Scientist: What surface does the binder cover on our target, an Mth938-like domain-containing protein from Hyphomicrobiales?

The target is MSHRGSILALPSGIRAITLDNITDIDAALIDLALAEPAGLDILIIGSGAQLTPISLTHKNKLKAAGVGCETMATGAAVRTYNLLTDEGRRAGALLIAVA

The starting 85-residue minibinder is MPFRLSPRAALLMFLEYAEQKAPENAAEKLKDAAEAYAASEDEEIIRRGPRDLERAVESIEDEEIRELMREKAEEYRKIIEEARR

Colleague: A helix and the strands and loops beside it. Every structure and binding effect we discuss is computed, not measured.

Scientist: The first trial changes the binder's phenylalanine 3 to arginine and leucine 12, in its first helix, to glutamate. The start has no reliable placement, so their contacts are unknown. Is this variant predicted to bind more strongly?

Colleague: No, it appears to bind more weakly and remains unplaced. Trading two hydrophobic side chains for charges may remove useful packing surface.

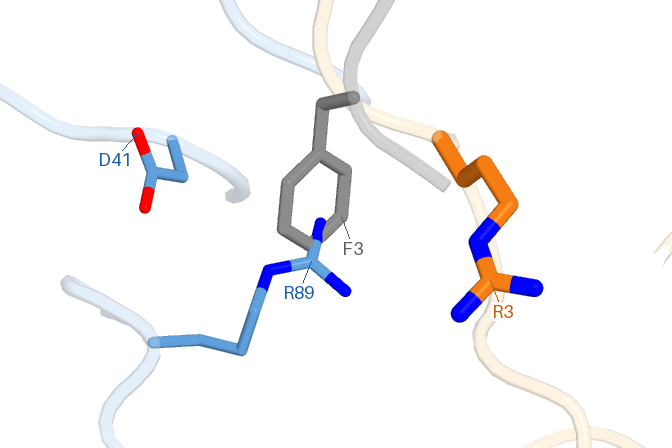
Phenylalanine 3 to arginine near target Asp41 and Arg89, with the old side chain gray, the new one orange and target residues blue. Only one of the repeated predictions is pictured each time, with dashes for its possible hydrogen bonds; the text counts only contacts that most of the models share.

Scientist: True or false: methionine 13 to asparagine, in that same unplaced helix, would favor binding.

Colleague: False; it is predicted to disfavor binding. No dependable pose emerges, though a short polar residue plausibly packs less well than methionine.

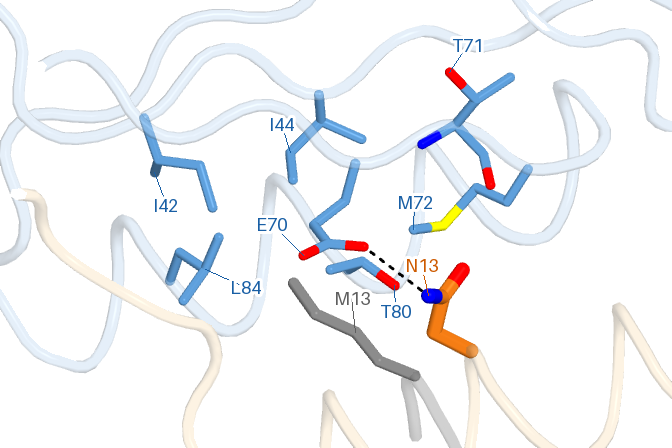
Methionine 13 to asparagine near target Glu70, Met72 and Thr80.

Scientist: True or false: leucine 5 to tyrosine in the opening loop, with glutamine 20 to leucine in the first helix, weakens binding. Neither has known contacts.

Colleague: False, predicted binding becomes far stronger, and this is now the working design. A credible pose appears, with Tyr5 against target Ile42 and Leu20 against target Leu51. Hydrophobic contact at two separate spots may settle it, but neither substitution can be credited alone.

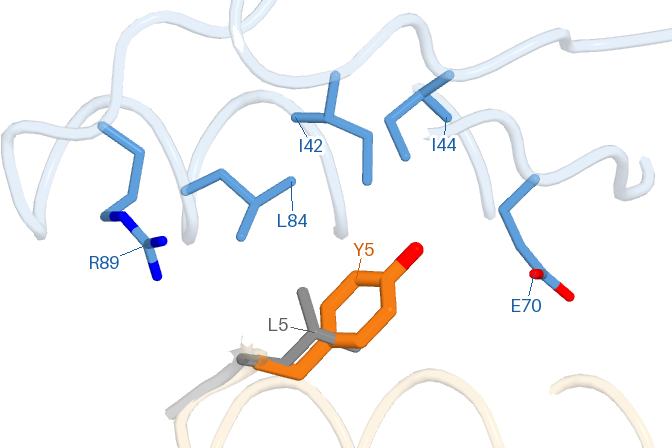
Leucine 5 to tyrosine near target Ile42, Glu70 and Leu84.

Scientist: Next is arginine 48 to serine, in the third helix, where the arginine makes no consistent target contact. If built, would it beat the working design?

Colleague: Probably not; it is predicted to fall far short, with no reliable pose. The contacts don't explain this.

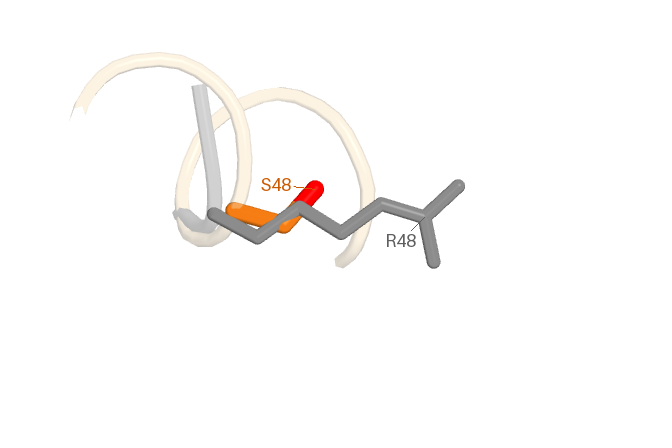
Arginine 48 to serine, overlaid on the earlier pose, with no target residue close enough to draw.

Scientist: Take arginine 4 to proline, arginine 8 to alanine, leucine 12 to isoleucine and leucine 20 to glutamine. Arg4's backbone hydrogen-bonds to target Arg89. Arg8 lies against target Leu83, Leu12 against target Arg79, Thr80 and Leu83, and Leu20 against target Leu51. Would the grip tighten or loosen?

Colleague: Loosen greatly, in the prediction, and the pose becomes uncertain. Proline restricts the backbone and alanine has little reach, but blame can't be assigned.

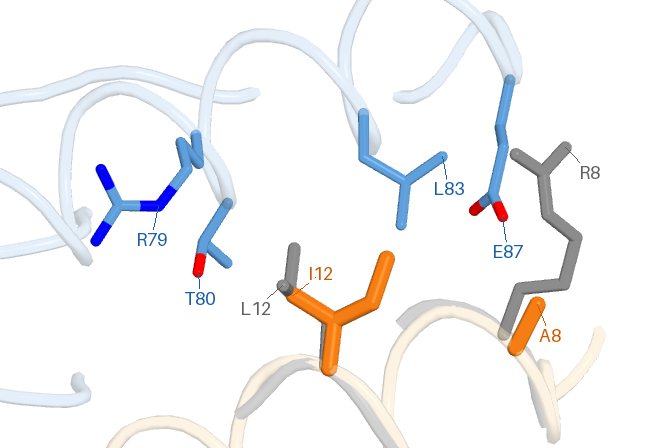
Leucine 12 to isoleucine and arginine 8 to alanine, overlaid on the earlier pose near target Arg79, Leu83 and Glu87.

Scientist: Would leucine 12 to threonine with lysine 72 to serine make the binder better? Leu12 rests on the target helix, and Lys72, in the binder's fourth helix, forms a salt bridge with target Glu70.

Colleague: Probably not; the prediction looks much worse, with no settled placement. Reduced packing or the missing positive charge could be responsible.

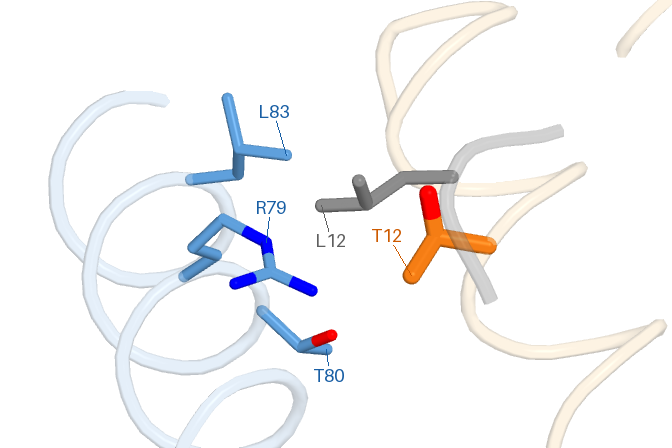
Leucine 12 to threonine near target Arg79, Thr80 and Leu83.

Scientist: Now arginine 4 to tyrosine, alanine 9 to histidine, glutamate 16 to tryptophan and leucine 20 to tyrosine. Arg4 and Leu20 sit as before, and Ala9 grazes target Leu83, Leu84 and Glu87. Glu16 touches target Ala76 and pairs with target Arg79. Is stronger binding predicted?

Colleague: No, it appears far weaker, without a trustworthy pose. Four rings may crowd the interface, and tryptophan cannot keep the salt bridge.

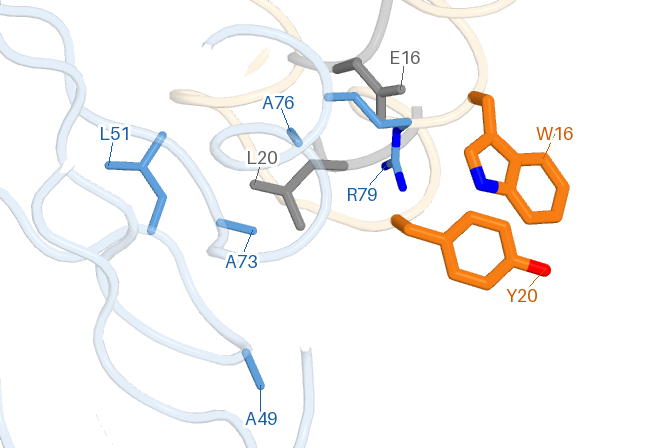
Glutamate 16 to tryptophan and leucine 20 to tyrosine, overlaid on the earlier pose near target Leu51, Ala76 and Arg79.

Scientist: True or false: arginine 4 to tyrosine with tyrosine 5 to phenylalanine would favor binding. The old residues meet target Arg89 and Ile42, respectively.

Colleague: False; it is expected to disfavor binding strongly, and the placement is unclear. Position 5 loses only a hydroxyl, so the more drastic change at 4 is a suspect, though it isn't isolated.

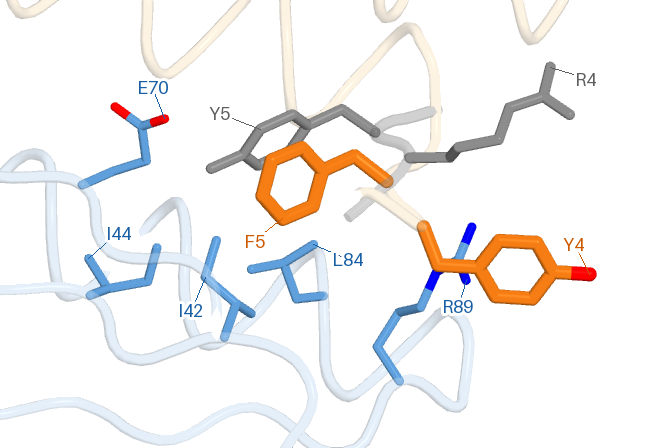
Tyrosine 5 to phenylalanine and arginine 4 to tyrosine near target Ile42, Glu70 and Arg89.

Scientist: True or false: lysine 29 to methionine makes a weaker binder. This second-helix lysine has no lasting target contact.

Colleague: False, predicted binding becomes much stronger, and we carry it forward. Met29 packs against target Glu70. The binder's Met13 gains target Met72, and its Tyr17 hydrogen-bonds to target Glu70 and the Thr71 backbone, while Leu12 loses target Thr80. The uncharged side chain may help the binder seat against that strand.

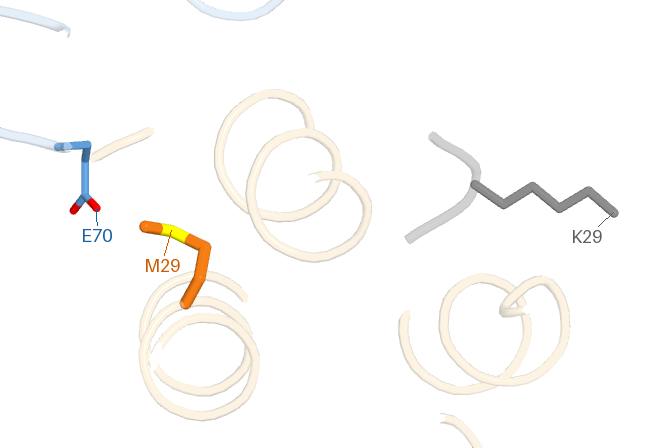
Lysine 29 to methionine beside target Glu70, with the old binder overlaid on the new pose.

Scientist: Consider tyrosine 5 to glutamate with leucine 12 to isoleucine. Tyr5 now touches target Ile42, Glu70 and Leu84, hydrogen-bonding to Glu70, and Leu12 touches target Leu83. If built, would this beat the working design?

Colleague: Probably not; it should fall far short, as no clear pose is predicted. Glutamate may repel target Glu70, and isoleucine's branch near the backbone may fit poorly.

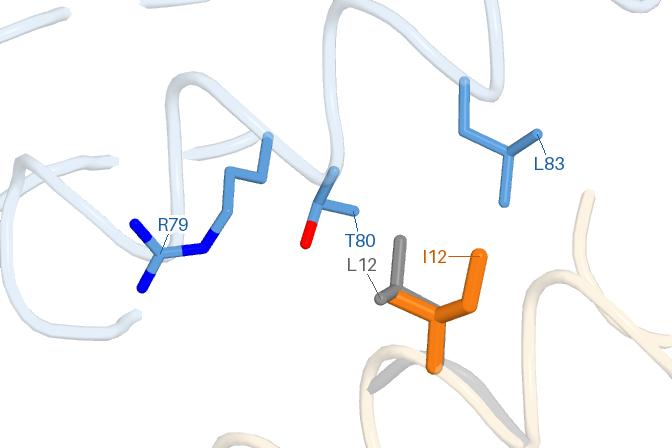
Leucine 12 to isoleucine, overlaid on the earlier pose near target Arg79, Thr80 and Leu83.

Scientist: Would tyrosine 5 to valine with glutamate 16 to aspartate tighten or loosen the grip? Tyr5 has those same contacts, and Glu16 still meets target Ala76 and Arg79.

Colleague: Loosen it sharply, by prediction, leaving the pose in doubt. Aspartate keeps the charge but may be too short for the salt bridge, while valine gives up the ring's contacts.

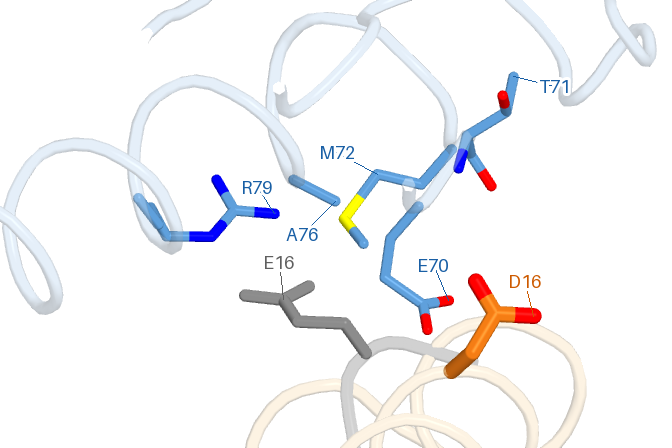
Glutamate 16 to aspartate, overlaid on the earlier pose near target Ala76 and Arg79.

Scientist: Would leucine 12 to phenylalanine alone make the binder better? The leucine reaches only target Leu83.

Colleague: Probably, yes; predicted binding improves, and this becomes the working design. Phe12 spans target Arg79, Thr80 and Leu83. A flat ring likely covers that helix more fully, although Arg8 loses its packing on target Leu83, and Met13 on target Glu70.

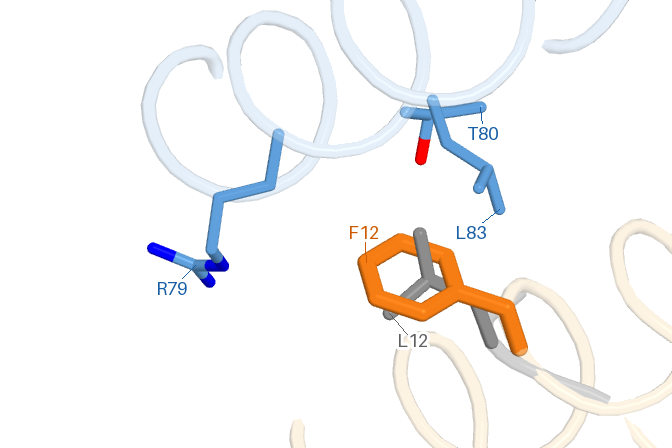
Leucine 12 to phenylalanine near target Arg79, Thr80 and Leu83.

Scientist: Leu20 now lies against target Met72. Is the leucine 20 to isoleucine variant predicted to bind more strongly?

Colleague: No, it appears to bind far more weakly. Ile20 contacts target Leu51 instead. Both residues are equally large and hydrophobic, so shape probably matters, perhaps because branching near the backbone suits this helical position poorly.

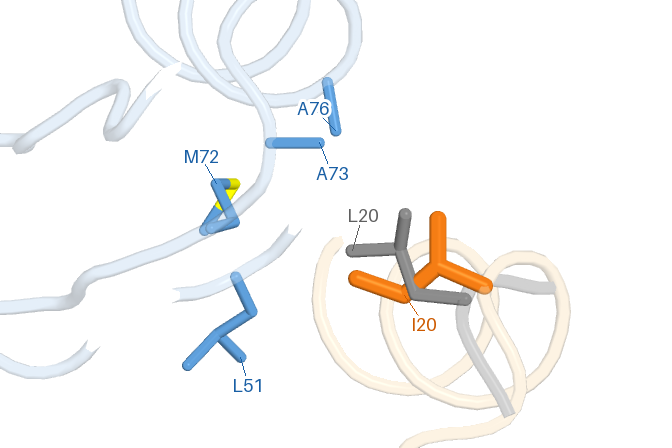
Leucine 20 to isoleucine near target Leu51, Met72 and Ala73.

Scientist: Next come serine 6 to alanine, phenylalanine 12 to tryptophan, tyrosine 17 to phenylalanine and asparagine 25 to methionine. Ser6 hydrogen-bonds to target Glu87, Phe12 covers the target helix, and Asn25 brushes target Leu51. Tyr17 rests on target Leu51 and Met72 and makes its two hydrogen bonds. True or false: these would favor binding.

Colleague: False; they are predicted to disfavor it heavily, with no firm pose. Removing two hydroxyls probably costs hydrogen bonds, and tryptophan may be too bulky.

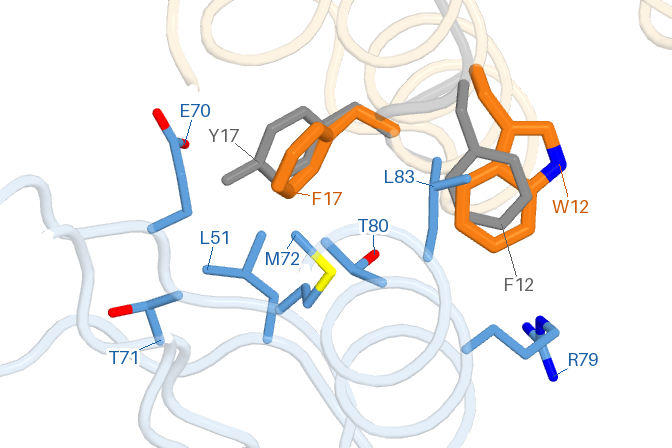
Tyrosine 17 to phenylalanine and phenylalanine 12 to tryptophan, overlaid on the earlier pose near target Glu70, Thr71 and Leu83.

Scientist: Now phenylalanine 3 to tyrosine, arginine 8 to glutamine, alanine 9 to leucine and glutamate 16 to alanine. Phe3 nestles against target Asp41, Ile42 and Arg89, Arg8 and Ala9 skim the target helix, and Glu16 pairs with target Arg79. True or false: binding weakens.

Colleague: True, it becomes far weaker in the prediction and lacks a reliable placement. The missing salt bridge is one plausible cause among several.

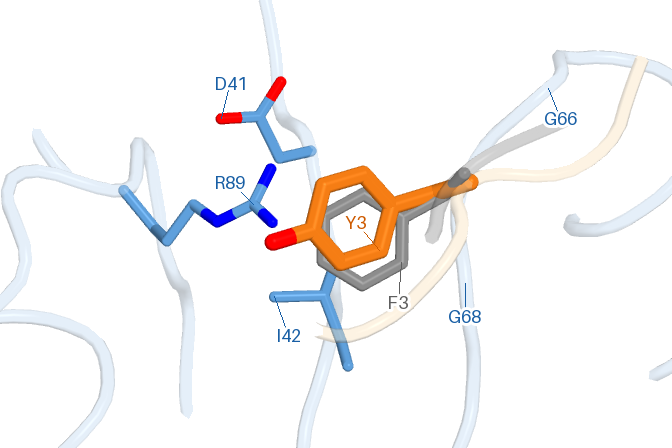
Phenylalanine 3 to tyrosine, overlaid on the earlier pose near target Asp41, Ile42 and Arg89.

Scientist: Suppose we built tyrosine 5 to glutamate with leucine 20 to aspartate. Tyr5 touches target Ile42 and Glu70, and Leu20 target Met72. Would it beat the working design?

Colleague: Probably not; it is predicted to fall far behind, with no convincing pose. Acids may be unwelcome beside target Glu70 and the hydrophobic Met72.

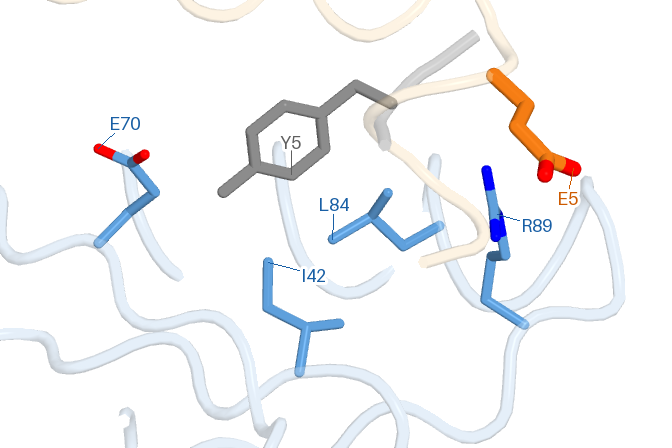
Tyrosine 5 to glutamate, overlaid on the earlier pose near target Ile42 and Glu70.

Scientist: What about tyrosine 5 to proline, methionine 13 to valine, leucine 20 to valine and alanine 22 to asparagine? Tyr5 and Leu20 sit as before, Met13 touches target Met72 and Thr80, and Ala22, in a loop, grazes target Leu51. Tighter or looser?

Colleague: Much looser, by prediction, and the placement is unresolved. Short, branched valines may lack reach and suit the helix poorly, but no substitution is isolated.

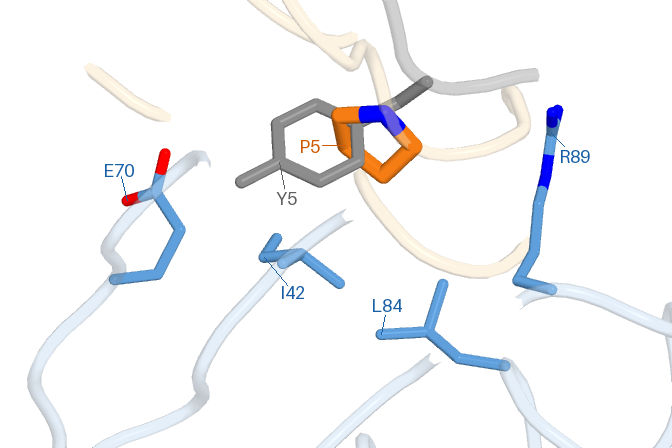
Tyrosine 5 to proline near target Ile42, Glu70 and Arg89.

Scientist: Would arginine 4 to tryptophan make the binder better? Arg4 makes its backbone hydrogen bond to target Arg89.

Colleague: Probably not; predicted binding looks much worse. Trp4 keeps that bond and even adds packing on target Val67 and Gly68, so the contacts don't explain the loss. Arginine's charge or flexibility may matter.

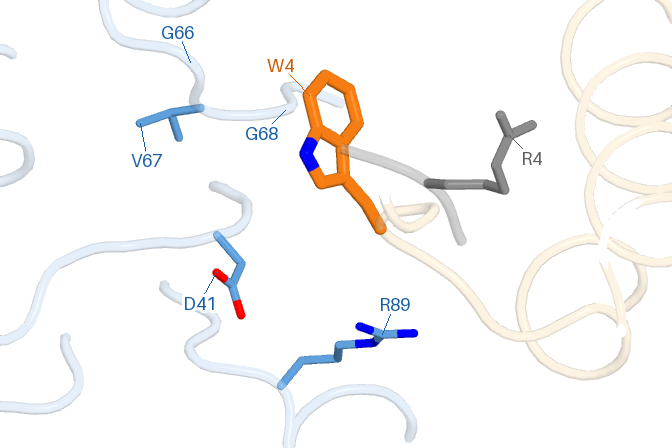
Arginine 4 to tryptophan near target Val67, Gly68 and Arg89.

Scientist: Take tyrosine 5 to proline, glutamate 19 to aspartate, leucine 20 to glutamine and glutamate 81 to arginine. Tyr5 meets target Ile42 and Glu70, Leu20 meets target Met72, and neither glutamate has a steady target contact. Is this variant predicted to bind more strongly?

Colleague: Yes, it appears to, and all four are kept. Gln20 hydrogen-bonds to the backbone of target Ala73, and Met13 regains target Glu70. Pro5 only brushes target Arg89, while Asp19 and Arg81 make no steady contact. The new bond may offset lost packing, and proline may stiffen the loop. Both Pro5 and Gln20 appeared in losing combinations, so context seems to matter.

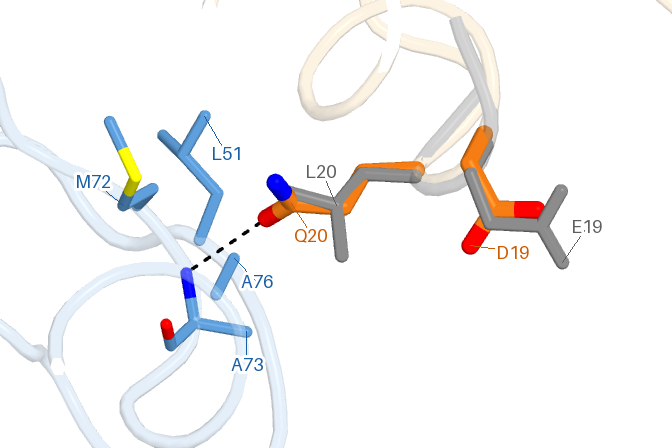
Leucine 20 to glutamine and glutamate 19 to aspartate near target Leu51, Met72 and Ala73.

Scientist: Which design is best overall?

Colleague: That last one, with a confidently modelled interface and far better predicted binding than the start. It carries Pro5, Phe12, Asp19, Met29 and Arg81, with position 20 back to glutamine.

Its sequence is MPFRPSPRAALFMFLEYADQKAPENAAEMLKDAAEAYAASEDEEIIRRGPRDLERAVESIEDEEIRELMREKAEEYRKIIREARR

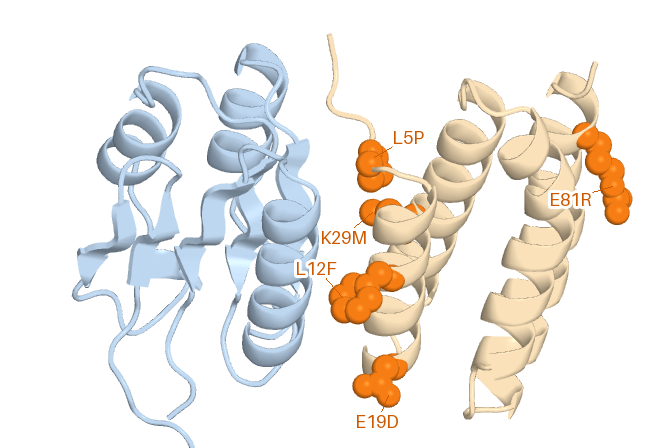
The final complex, with the target pale blue, the binder pale orange and side chains that differ from the start as orange spheres.

Scientist: So what does this target want from a binder?

Colleague: Against the target helix, the predictions favor phenylalanine at binder position 12 and glutamate at 16, reaching target Arg79. Along the target strand bearing Glu70 and Met72, they favor methionines at 13 and 29 and a hydrogen-bonding tyrosine at 17. Position 20 takes leucine or, in the final context, glutamine. In the binder's opening loop, Phe3 packs around target Ile42, Arg4's backbone bonds to target Arg89, and Ser6 bonds to target Glu87. Support is clearest for Phe12 and Met29, each introduced alone.

The predictions argue against tryptophan at 4, asparagine at 13, isoleucine at 20 and serine at 48. Less certainly, since other substitutions came with them, they disfavor isoleucine or threonine at 12, any replacement tried for Glu16, and glutamate at 5, near target Glu70. The binder's Asp32 also lies close to that like charge, a possible repulsion that remains untested.